Designing a minibinder against a Streptomyces tetracyclin repressor-like domain

The site on this Streptomyces protein, a Tetracyclin repressor-like C-terminal domain-containing protein, posed a problem of mixed chemistry. Its helices displayed leucine, isoleucine and methionine among charged side chains, so a binder had to cover greasy surface while accommodating nearby charges. Every structure and binding outcome described here was computed rather than measured.

Target sequence: MWENPATRAPLLAVLRSALTHEAAAKVLRGFVLRRLLDRIAADLDVPDATFRAELAASHMIGIAMLRYVIRAEPLASADPEDIIAMVAPTLQRYLTES

Starting binder, 86 residues in three helices: SHPPFNIYEAFRIAMSMLDPIAKVIDNSKDPDDAKKLKKILKKLLEKFLEDDDDDDDDDDDDEASKIAYILLLLAIIVIFVIRAAQ

A model of the two together, with the target as the first chain:
Amino acid sequence: MWENPATRAPLLAVLRSALTHEAAAKVLRGFVLRRLLDRIAADLDVPDATFRAELAASHMIGIAMLRYVIRAEPLASADPEDIIAMVAPTLQRYLTES
Amino acid sequence: SHPPFNIYEAFRIAMSMLDPIAKVIDNSKDPDDAKKLKKILKKLLEKFLEDDDDDDDDDDDDEASKIAYILLLLAIIVIFVIRAAQ
């Protein structure tokens, strides 16, 4: 299905216009992303809350890309607890420390 | 001033959900399964974007949980979008 160009192109168009296109396009255009980041920032009581929410999101996006999509080692095979041990204090600092 | 919330447990719970969700996405080659995942993602996005304006309890004990689940949702969206483009 994905190997056939005549089949793949219509499937990609459907996904783009149905959900992945709507959700992904809105995220890419920043409407949904900005709303989600604003939700995070609204709960923060620190200066530069939007910037800090952006930094926190960048780590999650990077983990998603490197671990689950690219599957770059060592991150792709790492024990999730080891990832959490490194990342959680960093997110905590971003979101709470002034 | 308020004591800061603690992201650790909420983030750990959210991270624990990524492996199972990524496997569901990997096994969802059928367009019907992709539509089901789309409905789940749309509902989650609407839940977090629609905010109850009449929510009168601003003191929530789960601020960390809300933030962690939004971060989880972002990660899921990235995995789903990129896998669908492949």

Each round made replacements in the incumbent, the best binder so far, and was judged against it.

Round 1. Ile70Leu, Leu73Gln and Leu74Met altered the binder's third helix. All three original residues touched the target's Leu36, with Ile70 also reaching Ile40 and Leu74 reaching Leu33. Predicted affinity fell sharply, and the starting design stayed. The variant could not be placed reliably. Polar glutamine may have suited this greasy patch poorly, but its effect was not isolated.

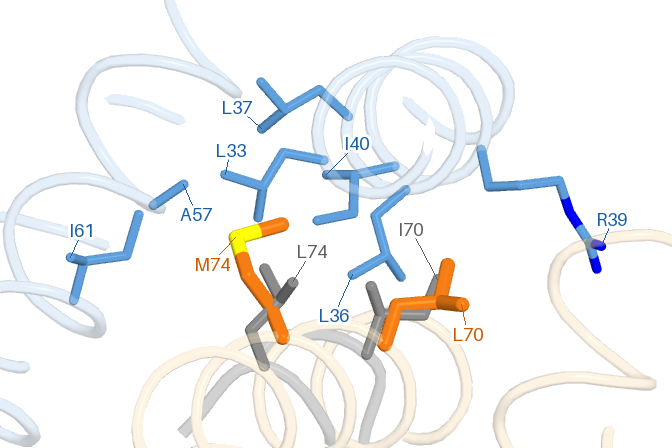
Leu74Met and Ile70Leu near the target's Leu33, Leu36 and Ile40, with old side chains gray, new ones orange and target residues blue. Each close-up shows one of several predicted models, with close polar atoms joined by dashes; the text goes by what most predictions agree on, which may be fewer bonds.

Round 2. Met15Leu, Leu71Thr and Phe80Tyr came together. Met15, in the first helix, lay against the target's Ile83 and Ile84, and Leu71, in the third, against its Ile40, Ala56, Ala57 and Met60; Phe80 had no stable partner. The set was predicted to impair binding severely and was discarded. No trustworthy pose emerged. One possible cause was small, polar threonine in a nonpolar pocket.

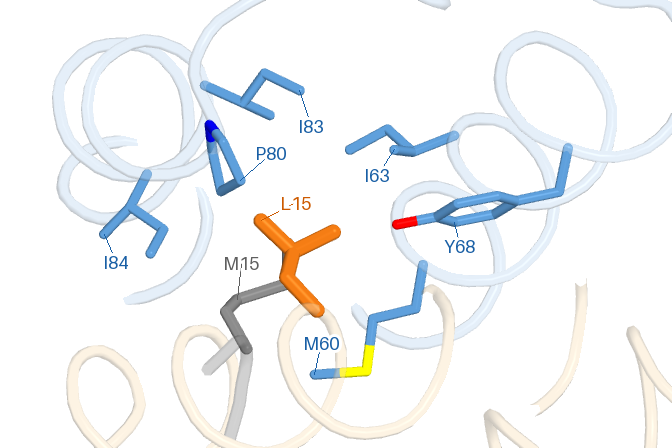
Met15Leu beside the target's Met60, Ile63, Ile83 and Ile84.

Round 3. Ile79Met replaced a third-helix residue that rested on the target's Ala64 and Tyr68. Predicted affinity rose, and the variant became the incumbent. Methionine kept both partners and added Val69, probably because its longer, unbranched chain reached farther. Elsewhere, binder Ile7 gained the target's Leu91 and Leu95, while some contacts disappeared, including binder Asp19's salt bridge to target Arg67.

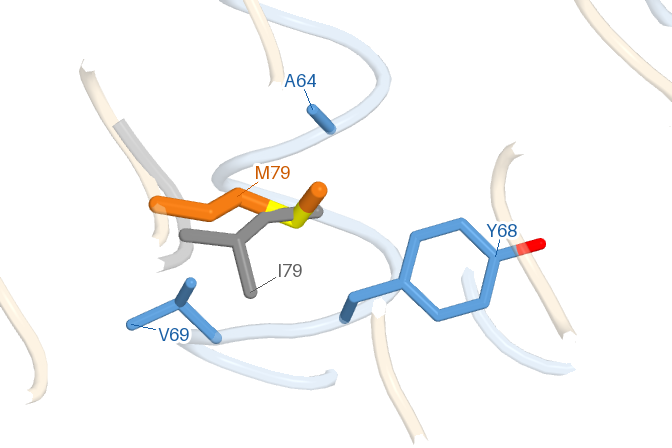
Ile79Met with the target's Ala64, Tyr68 and Val69.

Round 4. Leu18Ile, Ala75Arg and Ile77Leu were combined. Leu18, in the first helix, touched the target's Met60 and Tyr68. In the third, Ala75 touched target Met60, and Ile77 grazed Val32, Leu33 and Leu36. Predicted affinity was far lower, so the incumbent stood. The binding arrangement became uncertain, perhaps because a long, charged arginine did not fit where alanine had been.

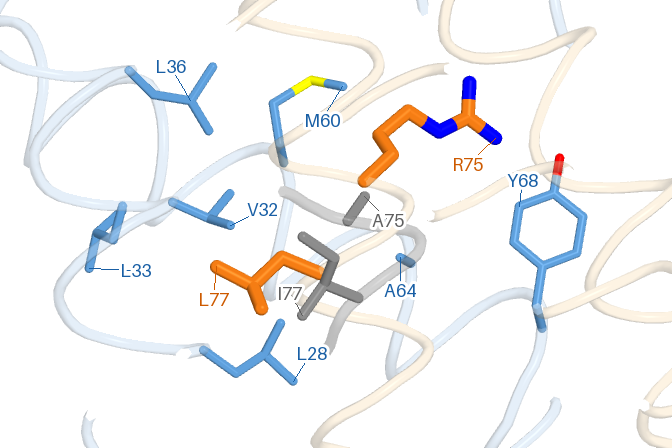
Ile77Leu and Ala75Arg near the target's Leu33, Leu36, Met60 and Ala64.

Round 5. The replacements were Arg12Gln, Leu18Phe and Lys38His. Arg12, in the first helix, formed a salt bridge with the target's Glu81 and touched Ile84. Leu18 met target Met60 and Tyr68, while second-helix Lys38 had no steady contact. The trio was predicted to diminish binding greatly and was dropped. Gln12 hydrogen-bonded to Glu81, Phe18 added Ala64, and His38 reached the target's Arg16 and Leu19. These gains may not have offset the missing salt bridge and lost packing on target Met60, Ile61 and Ile63 elsewhere.

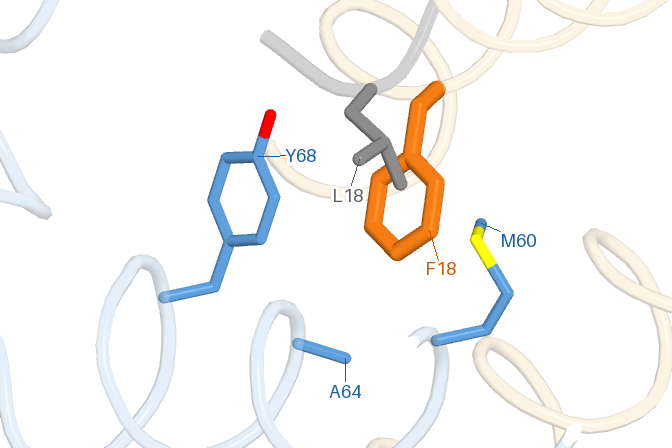
Leu18Phe against the target's Met60, Ala64 and Tyr68.

Round 6. Phe5Leu changed the binder's opening loop, where the ring covered the target's Leu44, Leu95 and Thr96 and the backbone hydrogen-bonded to Gln92. Predicted affinity fell, and Phe5 was retained. Leucine preserved the hydrogen bond and the Thr96 contact but lost both target leucines, apparently being too small to span the patch.

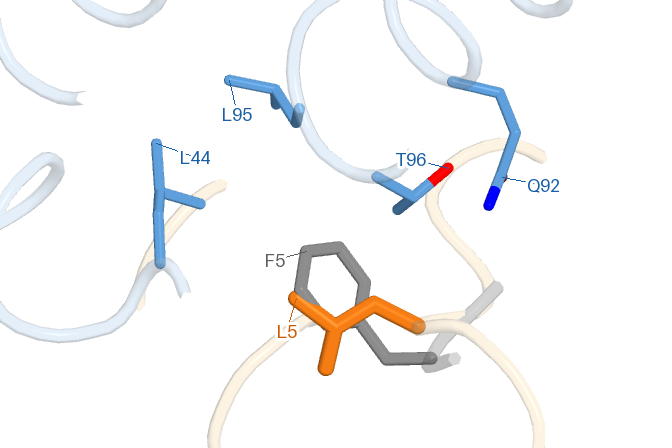
Phe5Leu among the target's Leu44, Gln92, Leu95 and Thr96.

Round 7. Phe5His, Asn6Phe and Phe11Leu followed. Phe5 held the patch just described, Asn6 brushed the target's Gln92, and first-helix Phe11 sat among its Met60, Ile84, Val87, Ala88 and Leu91. A steep fall in predicted affinity left the incumbent in place. There was no dependable pose to inspect, though removing two well-packed phenylalanines was a plausible cause.

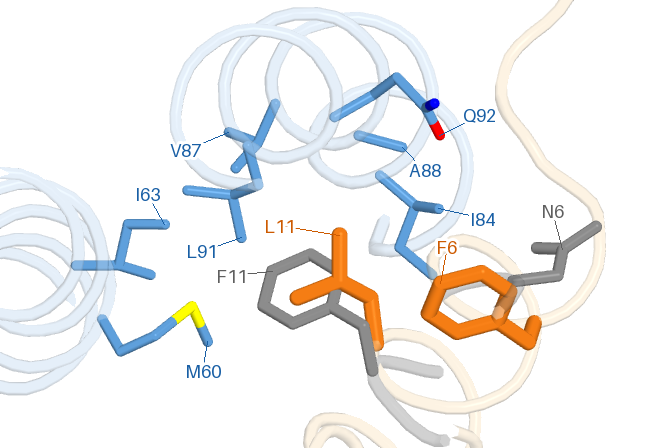
Phe11Leu and Asn6Phe near the target's Met60, Val87, Leu91 and Gln92.

Round 8. Phe11Val alone changed the residue nestled between the target's Met60, Ile84, Val87, Ala88 and Leu91. It was predicted to impair binding severely and was rejected. Valine reached only Ala88 and Leu91. Binder Met15 picked up Val87, but Phe5, Ile7 and Met15 each lost packing, suggesting that the ring had both filled a hollow and steadied its neighbors.

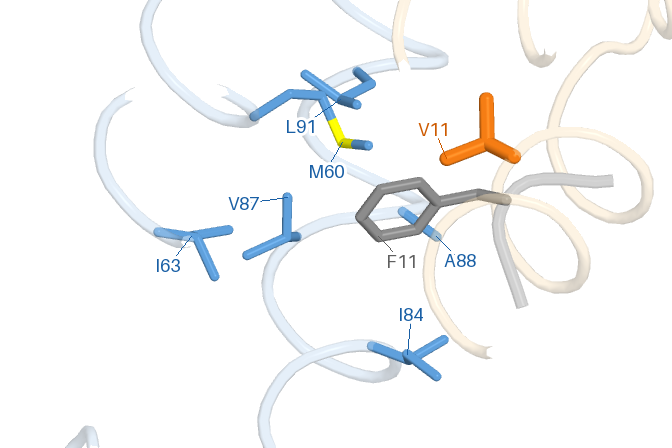
Phe11Val facing the target's Met60, Ile84, Val87, Ala88 and Leu91.

Round 9. Asp30Asn, Lys66Arg and Arg83Lys were introduced together. Loop residue Asp30 had no lasting contact. In the third helix, Lys66 grazed the target's Asp43, while Arg83 hydrogen-bonded to the backbone of target Tyr68 and lay near the like-charged Arg71. The combination was predicted to boost binding, and all three were carried forward. Arg66 formed a salt bridge with Asp43 and packed against target Arg39 despite their shared charge. Asn30 and Lys83 made no steady contacts, and binder Leu41 and Leu49 gained the target's Leu19 and Leu12, respectively. The new bridge and relief of repulsion near Arg71 could both have helped.

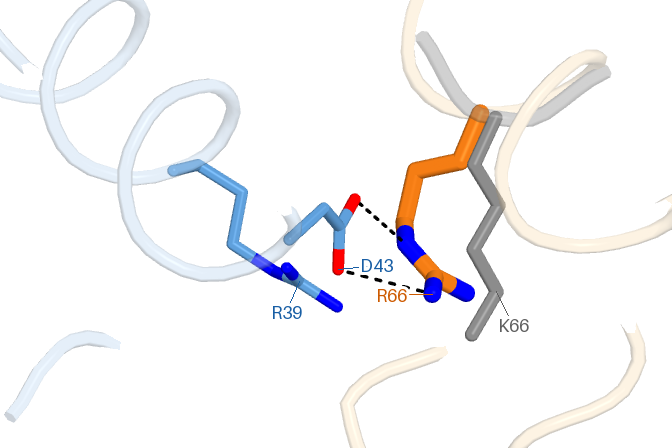
Lys66Arg beside the target's Arg39 and Asp43.

Round 10. Pro3Asn altered an opening-loop residue with no regular target partner. Predicted affinity was essentially unchanged, and the incumbent remained. Asparagine found no partner either, consistent with a position outside the interface, although a few distant contacts shifted.

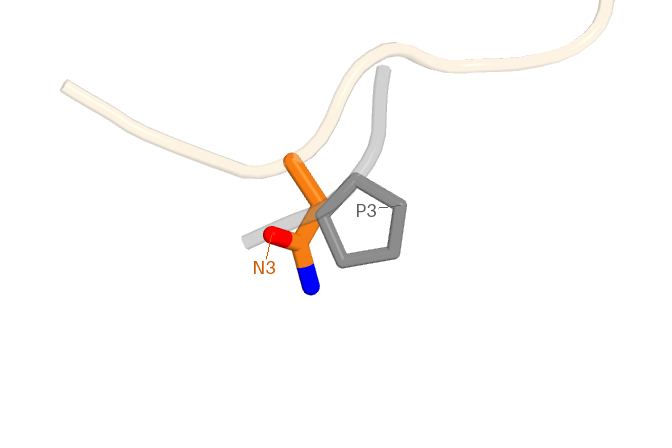
Pro3Asn, with no target residue near enough to be drawn.

Round 11. Pro3Asn and Phe11Val returned, joined by first-helix Glu9Ile. Of the old residues, only Phe11 steadily touched the target, in the hollow between Met60 and Leu91. Predicted affinity was lower, and none was kept. Asn3 and Ile9 made no stable contacts, Val11 again reached only Ala88 and Leu91, and binder Phe5 lost much of its hold. Given round 8, valine was the likeliest cause.

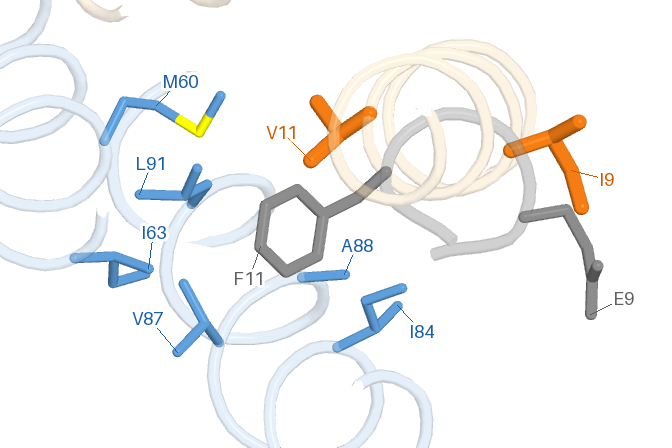
Phe11Val and Glu9Ile, with the target's Met60, Ile84, Ala88 and Leu91.

Round 12. Ala14Val, Ile67Arg and Ile70Trp each enlarged a side chain. First-helix Ala14 skimmed the target's Met60. In the third helix, Ile67 touched target Ile40 and Asp43, and Ile70 touched Leu36, Arg39 and Ile40. Predicted affinity fell drastically, and the set was discarded. The model settled on no credible arrangement; crowding or added charge near Ile40 may have been responsible.

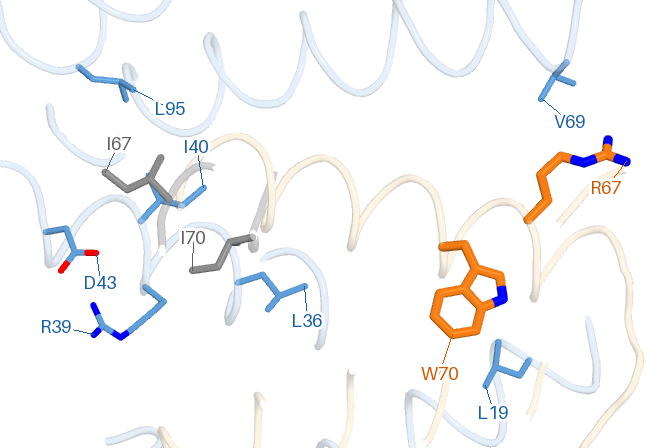
Ile67Arg and Ile70Trp overlaid on the earlier design's pose, near the target's Leu36, Arg39, Ile40 and Asp43.

Round 13. Lys42Arg, Leu45Val and Leu49Met reworked the second helix. Lys42 lay against the target's like-charged Arg16, Leu45 touched its Leu15, and Leu49 touched its Trp2, Arg8 and Leu12. Predicted affinity held about level, so the incumbent stayed. Arg42 had no steady partner, while Val45 met target Val32 and Met49 met Arg35. This helix seemed able to exchange one set of contacts for another at little cost.

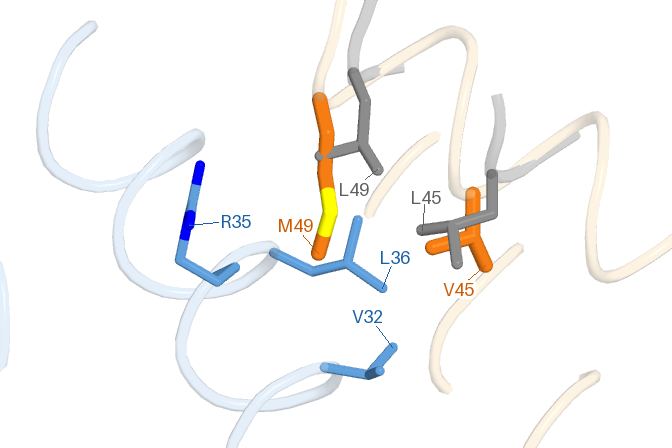
Leu49Met and Leu45Val near the target's Val32, Arg35 and Leu36, with the old binder overlaid on the new pose.

Round 14. Leu71Phe put a ring where leucine had packed among the target's Ile40, Ala56, Ala57 and Met60. The replacement was predicted to diminish binding greatly and was not adopted. Phenylalanine lost Ala57 and gained Leu91, while binder Met15 lost target Met60 and Phe5 lost Thr96. The bulkier residue probably disturbed the surrounding fit.

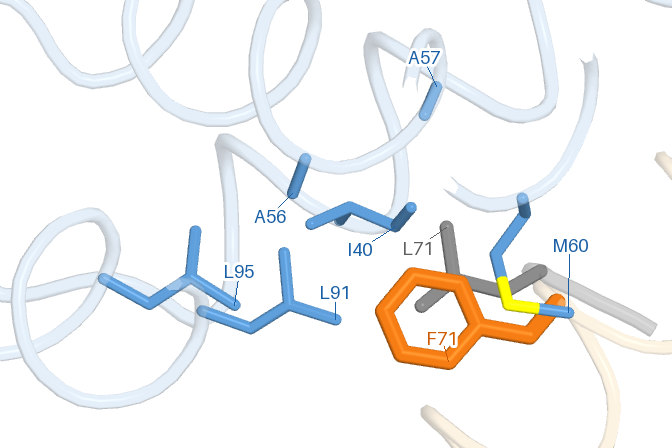
Leu71Phe among the target's Ile40, Ala56, Ala57, Met60 and Leu91.

Round 15. Leu18Asn, Asp19Glu and Ile67Arg were tried together. Leu18 and Asp19 both touched the target's Tyr68, Leu18 also met Ala64, and Ile67 lay on Ile40 and Asp43. Predicted affinity was much lower, and the incumbent stood. No convincing pose was found. Replacing two hydrophobic contact residues with polar ones may have made their burial too costly.

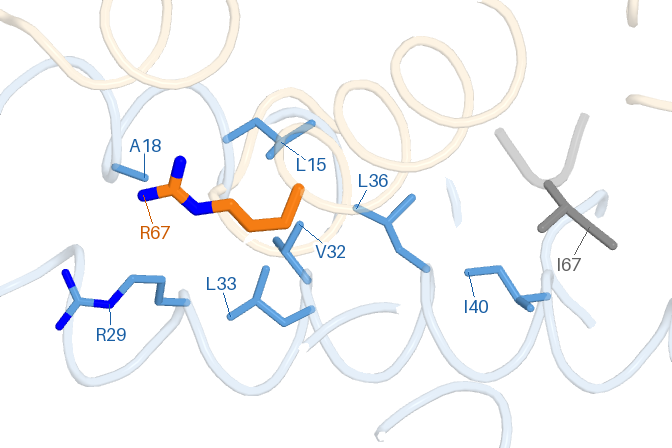
Ile67Arg overlaid on the earlier design's pose, with the target's Leu33, Leu36 and Ile40.

Round 16. Phe5Leu and Leu71Phe were joined by Ile82Val. Phe5 covered the target's Leu44, Leu95 and Thr96, Leu71 occupied its pocket by Ala56 and Ala57, and third-helix Ile82 touched its Met65. Predicted affinity fell, and the trio was dropped. The binder shifted: Leu5 kept only its backbone bond to Gln92, Phe71 touched Met60 and Leu91, and Val82 moved to Val69. The contacts did not explain why the loss was smaller than with Leu71Phe alone.

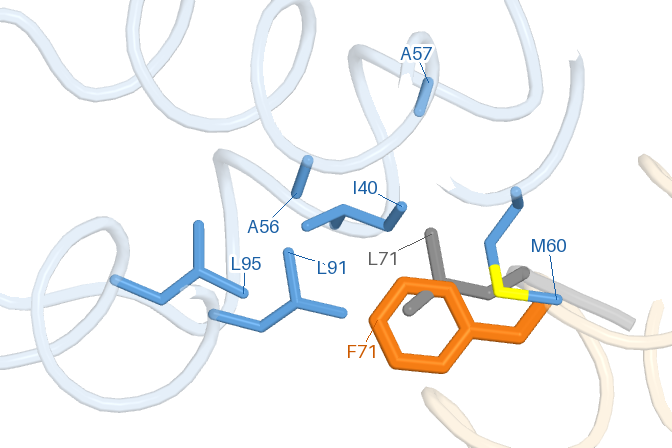
Leu71Phe with the target's Ile40, Ala56, Met60 and Leu91.

Round 17. Asp19Ala removed a first-helix carboxylate that rested against the target's Tyr68. Predicted affinity barely moved, and Asp19 stayed. Alanine still touched Tyr68, although binder Met79 no longer did. The charge apparently contributed little here.

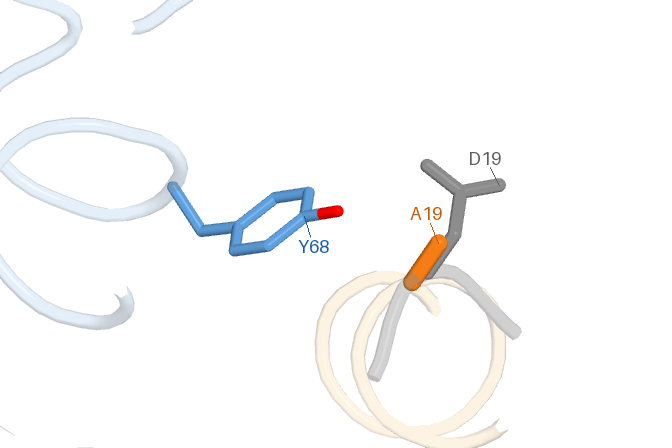
Asp19Ala beside the target's Tyr68.

Round 18. Glu50Leu changed a second-helix residue that only brushed the target's Arg8. Predicted affinity remained about the same, and the incumbent was kept. Leucine found no steady partner, and binder Leu49 lost the target's Trp2 and Leu12, again suggesting that these contacts mattered little.

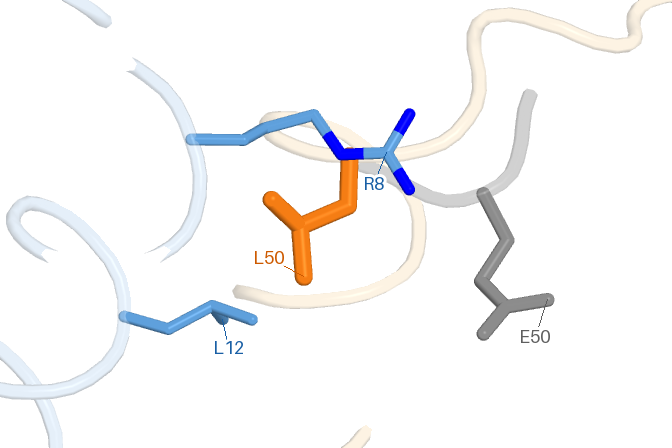
Glu50Leu near the target's Arg8 and Leu12, with the old binder overlaid on the new pose.

The best design was the incumbent from round 9, carrying Asp30Asn, Lys66Arg, Ile79Met and Arg83Lys. Its interface was modelled with confidence, and its predicted affinity was higher than the starting design's.

Final sequence: SHPPFNIYEAFRIAMSMLDPIAKVIDNSKNPDDAKKLKKILKKLLEKFLEDDDDDDDDDDDDEASRIAYILLLLAIIVMFVIKAAQ

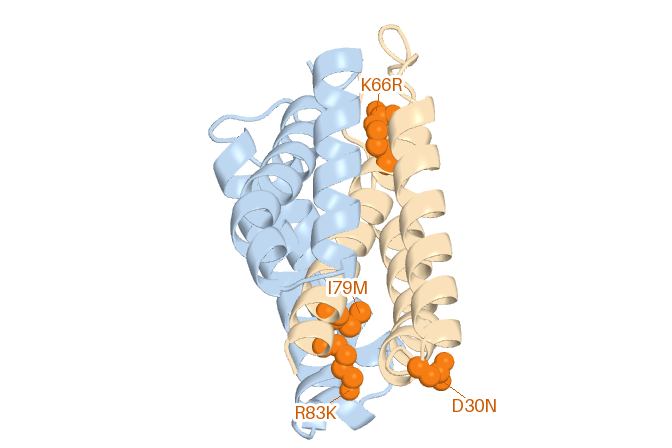
The final complex, with the target pale blue, the binder pale orange and side chains that differ from the start as orange spheres.

For this target, the predictions favored closely fitted hydrophobic side chains on the binder's opening loop and first and third helices. Single replacements gave the clearest evidence: phenylalanine at binder position 5 over the target's Leu44 and Leu95, phenylalanine at 11 between its Met60 and Leu91, leucine at 71 beside its Ala56 and Ala57, and methionine at 79 reaching its Val69. Shrinking either phenylalanine or enlarging Leu71 was disfavored.

Combined replacements suggested, less firmly, keeping binder positions 18, 67, 70 and 74 nonpolar and 75 small, and avoiding added bulk or charge on that face. Among charged residues, the favored design paired binder Arg12 with target Glu81 and binder Arg66 with target Asp43, and had no steady like-charge contact with target Arg71. Binder positions 3, 19, 42, 45, 49 and 50 tolerated the replacements tried, but offered no predicted gain.